The target was a DUF1318 domain-containing protein from Robiginitomaculum sp., and the sequence used may represent one domain of it. The starting binder was a 112-residue nanobody (VHH) that the prediction could not place on the target with confidence, so it began with no defined interface. All structures and binding effects described here were computed, and none was measured.

Target sequence: MMKLATKFTSAVLALSLSVGGFALSASYASVAMAQTTSSKAIVDQAKTDNLVGERIDGYLALVNANAPAHVQAAVNEINIRRKSVYTKLARSGGTEVAVIARLSGEKLIAKAAPSTKIMGDDGVWRTR

Starting nanobody: EVQLVESGGGLVQAGGSLRLSCVASGITVSTHIMAWYRQPPGNERDWVATIYKKVILDADSVKGRFTVSRDNAKNTLYLQMNSLEPEDTATYYCWDKNSKIWGQGTLVTVSS

A model of the two together, with the target as the first chain:
Amino acid sequence: MMKLATKFTSAVLALSLSVGGFALSASYASVAMAQTTSSKAIVDQAKTDNLVGERIDGYLALVNANAPAHVQAAVNEINIRRKSVYTKLARSGGTEVAVIARLSGEKLIAKAAPSTKIMGDDGVWRTR
Amino acid sequence: EVQLVESGGGLVQAGGSLRLSCVASGITVSTHIMAWYRQPPGNERDWVATIYKKVILDADSVKGRFTVSRDNAKNTLYLQMNSLEPEDTATYYCWDKNSKIWGQGTLVTVSS
Repeated sequence: MMKLATKFTSAVLALSLSVGGFALSASYASVAMAQTTSSKAIVDQAKTDNLVGERIDGYLALVNANAPAHVQAAVNEINIRRKSVYTKLARSGGTEVAVIARLSGEKLIAKAAPSTKIMGDDGVWRTR
Repeated sequence: EVQLVESGGGLVQAGGSLRLSCVASGITVSTHIMAWYRQPPGNERDWVATIYKKVILDADSVKGRFTVSRDNAKNTLYLQMNSLEPEDTATYYCWDKNSKIWGQGTLVTVSS
């Protein structure tokens, strides 16, 4: 079965293609854009589902090792972006990446929703 | 003995500005992770901003309005508060993360 692209964002495809199609190919760009913006949304939902938490060292982690692959991919993508930000701040601030990551982790935990899983220095997950 | 003494609190109208000071003794503020916290009446203590070396982190609720700085020669930490809102009403505390010592606090009241 062809991958369903349910957004009908192009009148050109609705007019120029056969009536028998769902115009599914016209929405492929919309699905790709949703995927590129969805790593934060995937992680936000996964935090609500207690699949992902915030570590005090500044990075996301899976609470359960058996999380779906797309959740792990979203966590990895966001952690790469976080490391890039921490590296730039550490360079400009004259300190180490780990120090910036730790201070940022403390801020992220402090602002996290009350149900969020967090991990402190002891490596144990707790609910905020 | 580590001591942190806050000053500069008071009553200010909404939209106004105020600068808080925290004079430290027994530590060197330029080598410590220093922070401002605030405790609104009847609420828990909330983080405001942290300064360490050239790095500043601040809470989203104060970003763009509050500026933390320090004067190393005076061993003093500052919090410049602009565009004050009634929700900024709180006792403001200076904190040294390295020694885990709090100041006694200074009260800021923002009237509408």

Residues are numbered sequentially along each chain, not by an antibody scheme. Each variant was compared with the parent sequence, meaning the best design up to that point.

## Variant 1: Y52->W

Substituting Y52->W in the binder's CDR2 reduced predicted binding. Tryptophan keeps an aromatic side chain but is larger than tyrosine and lacks its hydroxyl. Neither version could be placed reliably on the target, so there were no contacts to account for the difference. The starting design remained the parent sequence.

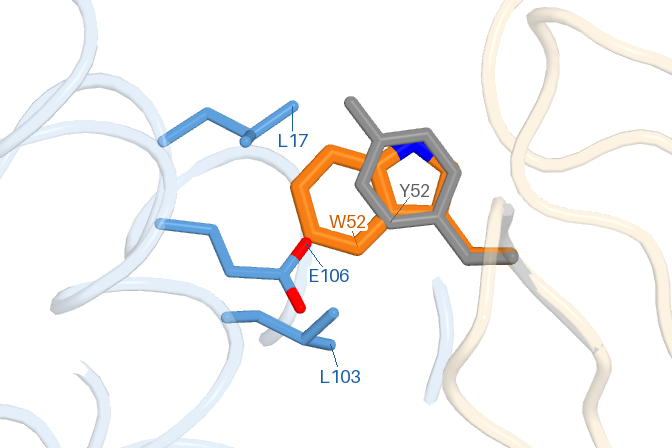
Y52->W is shown near target L17, L103 and E106, with the old binder laid onto the new pose, the old side chain in gray, the new one in orange and target residues in blue. Here and below, any dashes link polar atoms that lie close in one sampled model; the discussion ignores those that don't recur across predictions.

## Variant 2: T50->N

With T50->N, also in CDR2, the nanobody became a far better predicted binder. The threonine version had no settled position on the target. In the variant, binder N50 lay against target L103 and formed hydrogen bonds to the L103 backbone and to E106, both in a helical part of the target.

Asparagine reaches further than threonine, and its amide can both donate and accept hydrogen bonds. It probably fixed the nanobody in place by finding polar partners beside a hydrophobic surface. The substitution was carried forward.

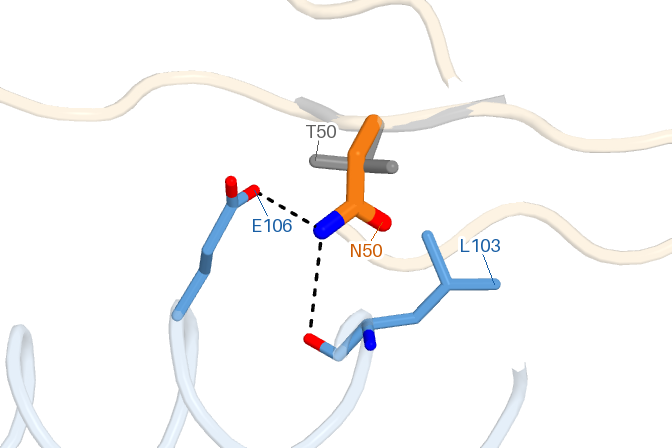
T50->N is shown with target L103 and E106, with the old binder laid onto the new pose.

## Variant 3: Y52->W

Y52->W, this time made in the parent sequence containing N50, came out far behind in the prediction. Binder Y52 had rested against target T95, V99 and L103, and with tryptophan the model no longer settled on a binding arrangement. This largely nonpolar patch should accept an aromatic ring, so the size or shape of the indole was the more likely problem. Y52 was retained.

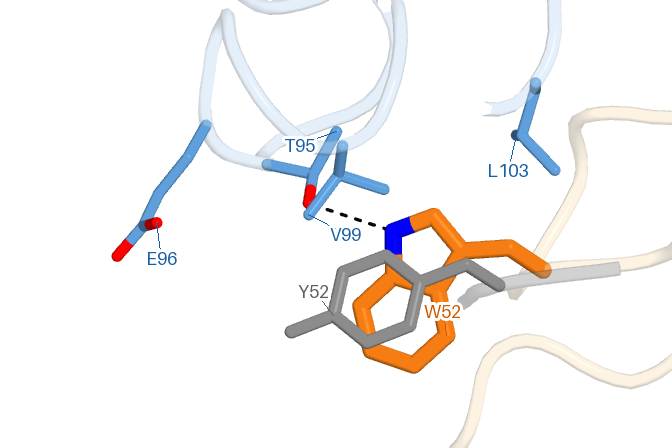
Y52->W is shown with target T95, E96, V99 and L103.

## Variant 4: K54->Y

The CDR2 substitution K54->Y sharply reduced predicted binding. Binder K54 had only grazed target G93, yet the tyrosine variant had no dependable placement. So marginal a contact does not explain the loss, although a rigid ring may have been harder to accommodate at the edge of the interface than a flexible lysine. The parent sequence was kept.

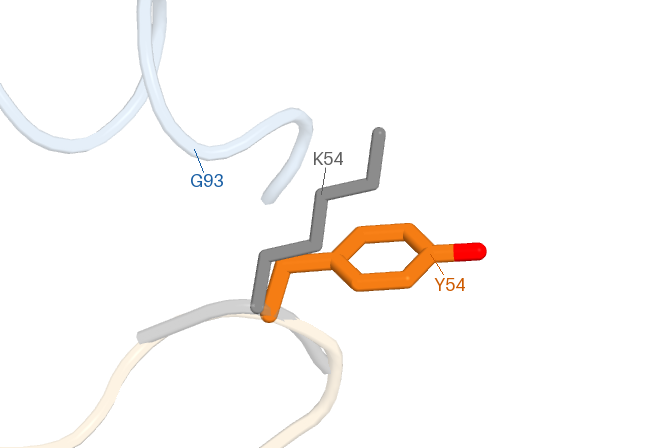
K54->Y is shown beside target G93.

## Variant 5: V55->I and D58->P

Combining V55->I and D58->P in CDR2 gave a much poorer predicted binder. Binder V55 had nestled against target I100 and L103, while the backbone of D58 was hydrogen-bonded to target K107. The variant could not be docked with confidence.

Isoleucine might have crowded a snug hydrophobic contact, and proline, which restricts the backbone, might have disturbed the geometry of the hydrogen bond. The effects could not be separated, and neither substitution was adopted.

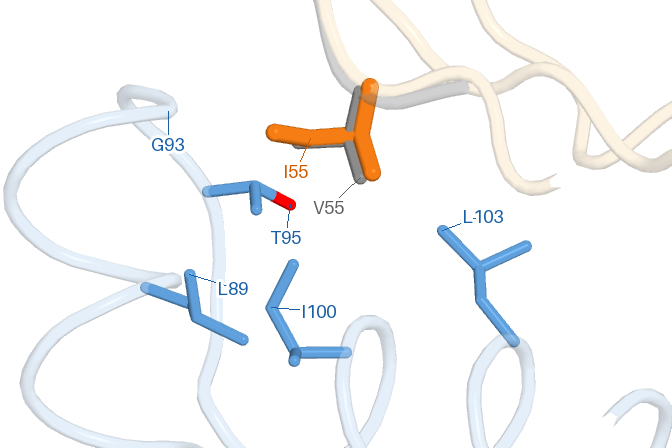
V55->I is shown with target L89, G93, T95, I100 and L103, with the variant laid onto the earlier design's pose.

## Variant 6: Y52->R

Predicted binding fell steeply with Y52->R. The tyrosine's contacts with target T95, V99 and L103 gave way to an uncertain binding mode. Arginine put a flexible, charged group where a ring had covered mostly nonpolar side chains, which was probably a poor chemical match. The parent sequence stayed as it was.

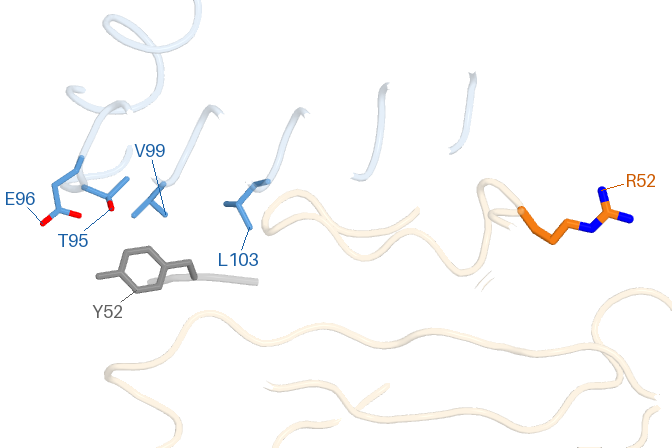
Y52->R is shown with target T95, E96, V99 and L103, with the variant laid onto the earlier design's pose.

## Variant 7: D58->N and K97->R

Together, D58->N in CDR2 and K97->R in CDR3 greatly improved predicted binding. Binder K97 had lain against target R102, bringing like charges close together. R97 kept the contact with R102 but also formed salt bridges with target E106 and D121. Arginine's broad guanidinium group can engage several acidic partners, which may have turned an awkward contact into a favorable one.

N58 preserved the backbone hydrogen bond to target K107. Elsewhere, binder I33 came into contact with target R102, and an unfavorable approach between binder K63 and target K107 disappeared. The clearest new chemistry was at position 97, but neither substitution was tested alone, so the gain belonged to the pair. Both entered the parent sequence.

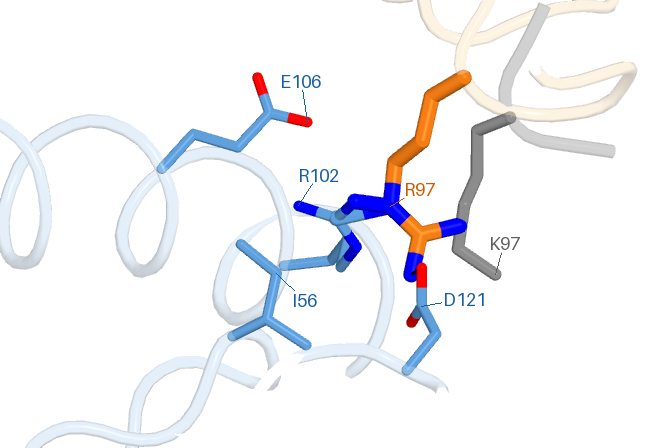
K97->R is shown with target I56, R102, E106 and D121.

## Variant 8: H32->K

H32->K in CDR1 put the variant well behind the parent sequence in the prediction. Neither histidine nor lysine made a persistent contact with the target, but the binder's framework residue W47 stopped resting against target E106. The effect was presumably indirect, perhaps through the shape of the loop, and the contacts did not fully account for its size. H32 was kept.

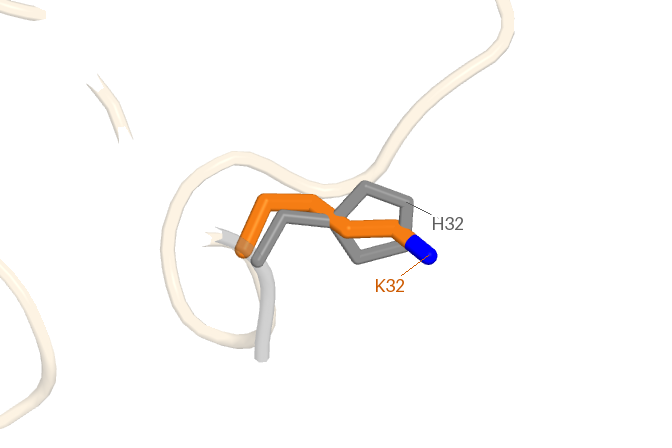
H32->K is shown with no target residue close enough to be drawn.

## Variant 9: I33->K

The CDR1 variant I33->K was a far poorer predicted binder. Binder I33 had leaned on target R102, and with lysine the complex lost its well-defined arrangement. Isoleucine can lie along the hydrocarbon portion of an arginine, whereas lysine probably introduced repulsion from its positive charge. The substitution was discarded.

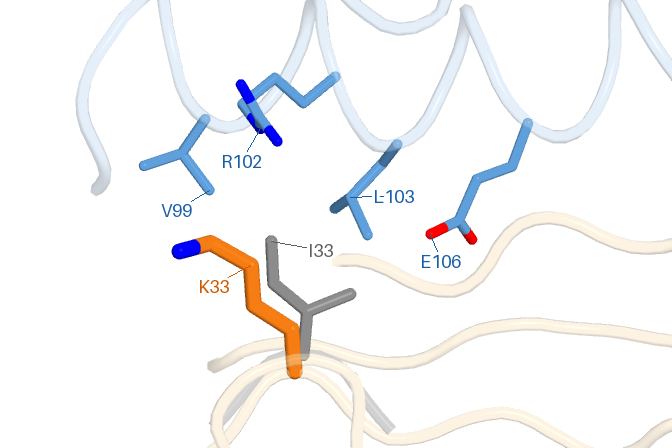
I33->K is shown with target V99, R102, L103 and E106.

## Variant 10: Y52->G and R97->I

Making Y52->G in CDR2 and R97->I in CDR3 strongly reduced predicted binding. Binder Y52 had covered target V99 and L103, and R97 had touched R102 while pairing with E106 and D121. No reliable complex was obtained for the variant. Glycine has no side chain to cover the nonpolar patch and isoleucine cannot form salt bridges, so either could have been responsible. Neither was carried forward.

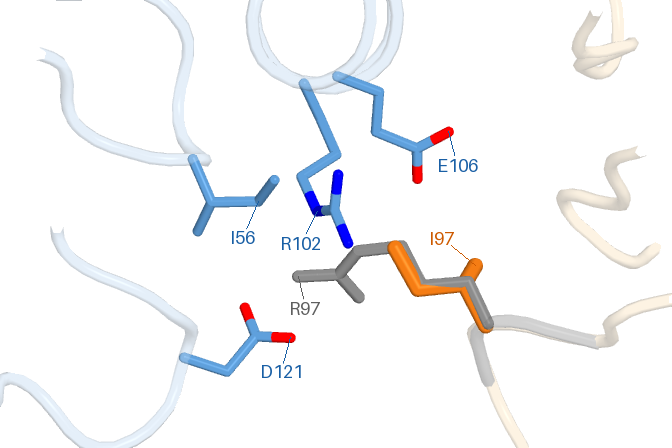
R97->I is shown with target I56, R102, E106 and D121, with the variant laid onto the earlier design's pose.

## Variant 11: I33->L and L57->G

The variant carrying I33->L in CDR1 and L57->G in CDR2 came out far behind in the prediction. Binder I33 had contacted target R102, and L57 had sat against L103 and S104, but the variant's position on the target was unresolved. Deleting the side chain at 57 was the more drastic chemical change, though the different branching of leucine at 33 may also have mattered. The parent sequence was retained.

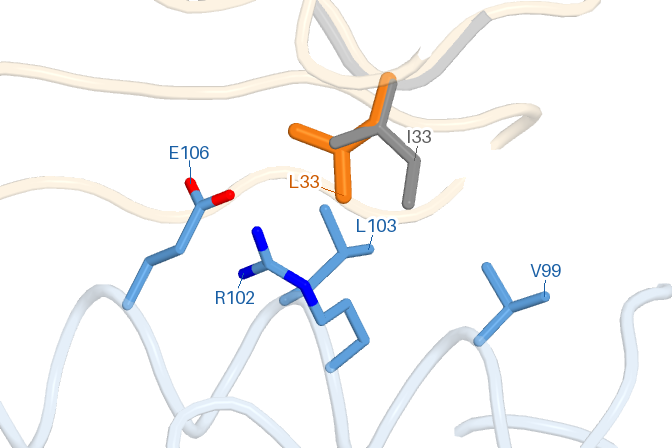
I33->L is shown with target V99, R102, L103 and E106, with the variant laid onto the earlier design's pose.

## Variant 12: L57->M

L57->M in CDR2 improved predicted binding. Methionine touched target L103 and S104, just as leucine had, so no new partner at this position explained the gain. Its longer, unbranched side chain may have conformed more closely to the helix surface while remaining nonpolar. M57 became part of the parent sequence.

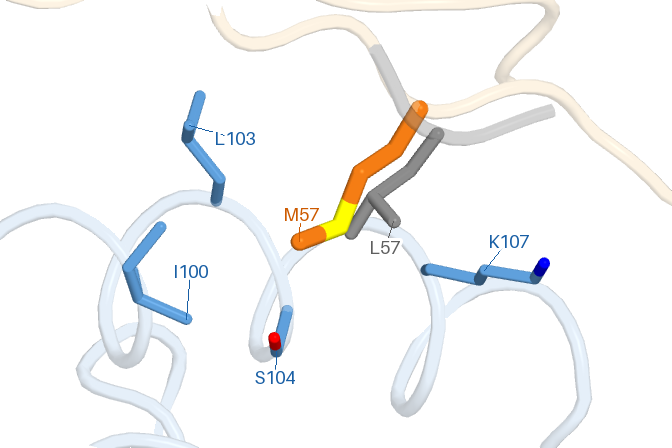
L57->M is shown with target I100, L103, S104 and K107.

## Variant 13: N50->V and M57->F

Predicted binding was greatly reduced by the CDR2 pair N50->V and M57->F. Binder N50 had been hydrogen-bonded to the target's L103 backbone and to E106, and M57 had lain over L103 and S104. The variant could not be positioned with any certainty.

Valine cannot make side-chain hydrogen bonds and resembles in shape the threonine of the starting design. Phenylalanine is bulkier and less adaptable than methionine. Either or both could have caused the loss, and both were rejected.

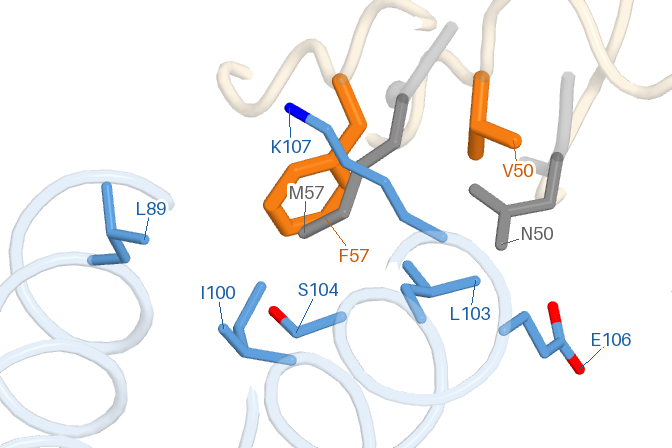
M57->F and N50->V are shown with target L89, I100, L103, S104, E106 and K107.

## Variant 14: K54->N and R97->Y

K54->N in CDR2 with R97->Y in CDR3 yielded a much poorer predicted binder. In the current parent sequence, binder R97 lay against target I56 and R102, hydrogen-bonded to their backbones and formed salt bridges with E106 and D121. Y97 kept only the contact with R102, and N54 lost the lysine's glancing contact with target G93.

Binder I33 also parted from target R102 and L103, and N50 no longer lay closely against E106. Loss of the arginine's polar network was a plausible cause, but it was not isolated from the change at 54. The parent sequence was kept.

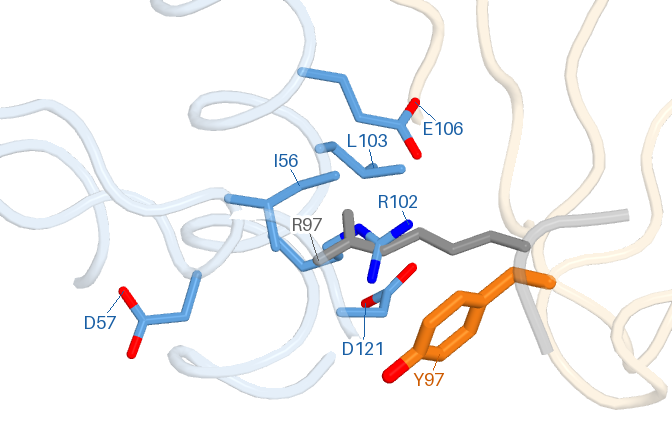
R97->Y is shown with target I56, D57, R102, L103, E106 and D121.

## Variant 15: Y52->H

With Y52->H in CDR2, the design fell far behind in the prediction. Histidine kept the tyrosine's contacts with target V99 and L103 and also touched and hydrogen-bonded to T95. However, binder I33 exchanged target R102 and L103 for V99, and N50 lost its close fit against E106.

The smaller, more polar ring may have covered the nonpolar patch less well and shifted neighboring contacts. A new hydrogen bond evidently did not compensate. Y52 was retained.

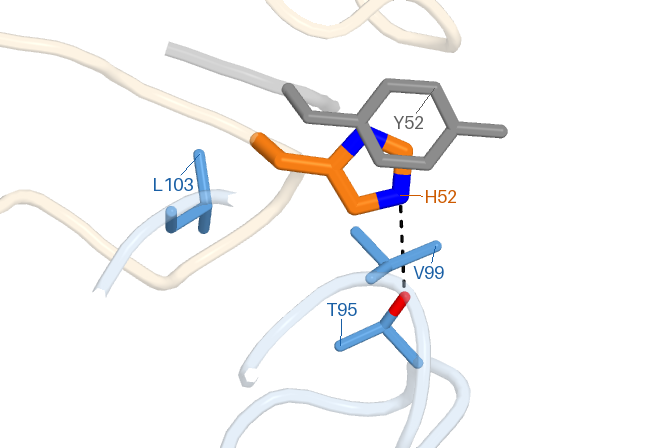
Y52->H is shown with target T95, V99 and L103.

## Variant 16: M57->T

The CDR2 substitution M57->T caused a large drop in predicted binding. Binder M57 had spanned target L103 and S104, whereas the threonine variant had no stable modelled placement. Threonine is short, polar and branched near the backbone, so it probably could not cover the surface that leucine and methionine reached. M57 was kept.

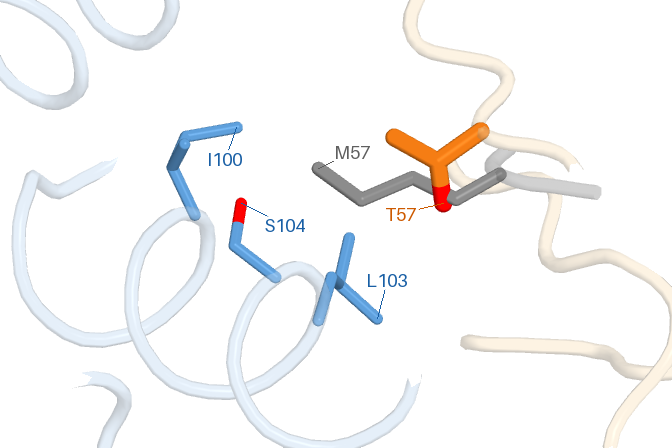
M57->T is shown with target I100, L103 and S104.

## The final design

The best design was variant 12, which carried T50->N, L57->M, D58->N and K97->R. It was a far better predicted binder than the starting nanobody, and its interface was modelled with confidence.

Final sequence: EVQLVESGGGLVQAGGSLRLSCVASGITVSTHIMAWYRQPPGNERDWVANIYKKVIMNADSVKGRFTVSRDNAKNTLYLQMNSLEPEDTATYYCWDRNSKIWGQGTLVTVSS

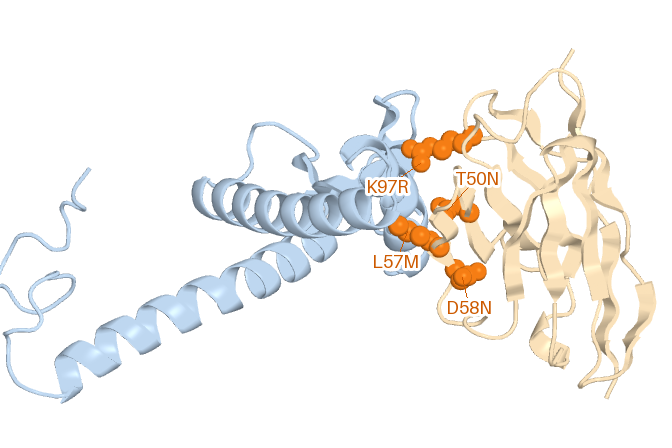
The whole final complex is shown with the target in pale blue, the binder in pale orange and the side chains that differ from the start as orange spheres.

## What the target wants from a binder

The predictions favored nonpolar coverage of the helical surface around target L103. Binder Y52 met V99 and L103, V55 met I100 and L103, M57 met L103 and S104, and I33 met R102 and L103. Tyrosine was preferred at 52 over tryptophan, arginine and histidine. Position 57 favored a long, flexible, nonpolar side chain, with methionine ahead of leucine and threonine far behind.

Polar anchors centered on target E106. The predictions favored an amide at binder position 50 to hydrogen-bond to E106 and the L103 backbone. At 97, the favored designs had an arginine bridging E106 and D121, although its contribution was never isolated. The backbone of binder N58 bonded to target K107. Framework W47 hydrogen-bonded to E106 and rested against E106, K107 and A110, while D60 paired with K107 and K111, though neither position was varied.

The predictions argued against a lysine at binder position 33, next to target R102, and against H32->K and K54->Y, even though those positions had little or no direct contact. Paired substitutions that removed the amide at 50, the arginine at 97 or the side chain at 57, or that put proline at 58, were also disfavored, with individual responsibility unresolved.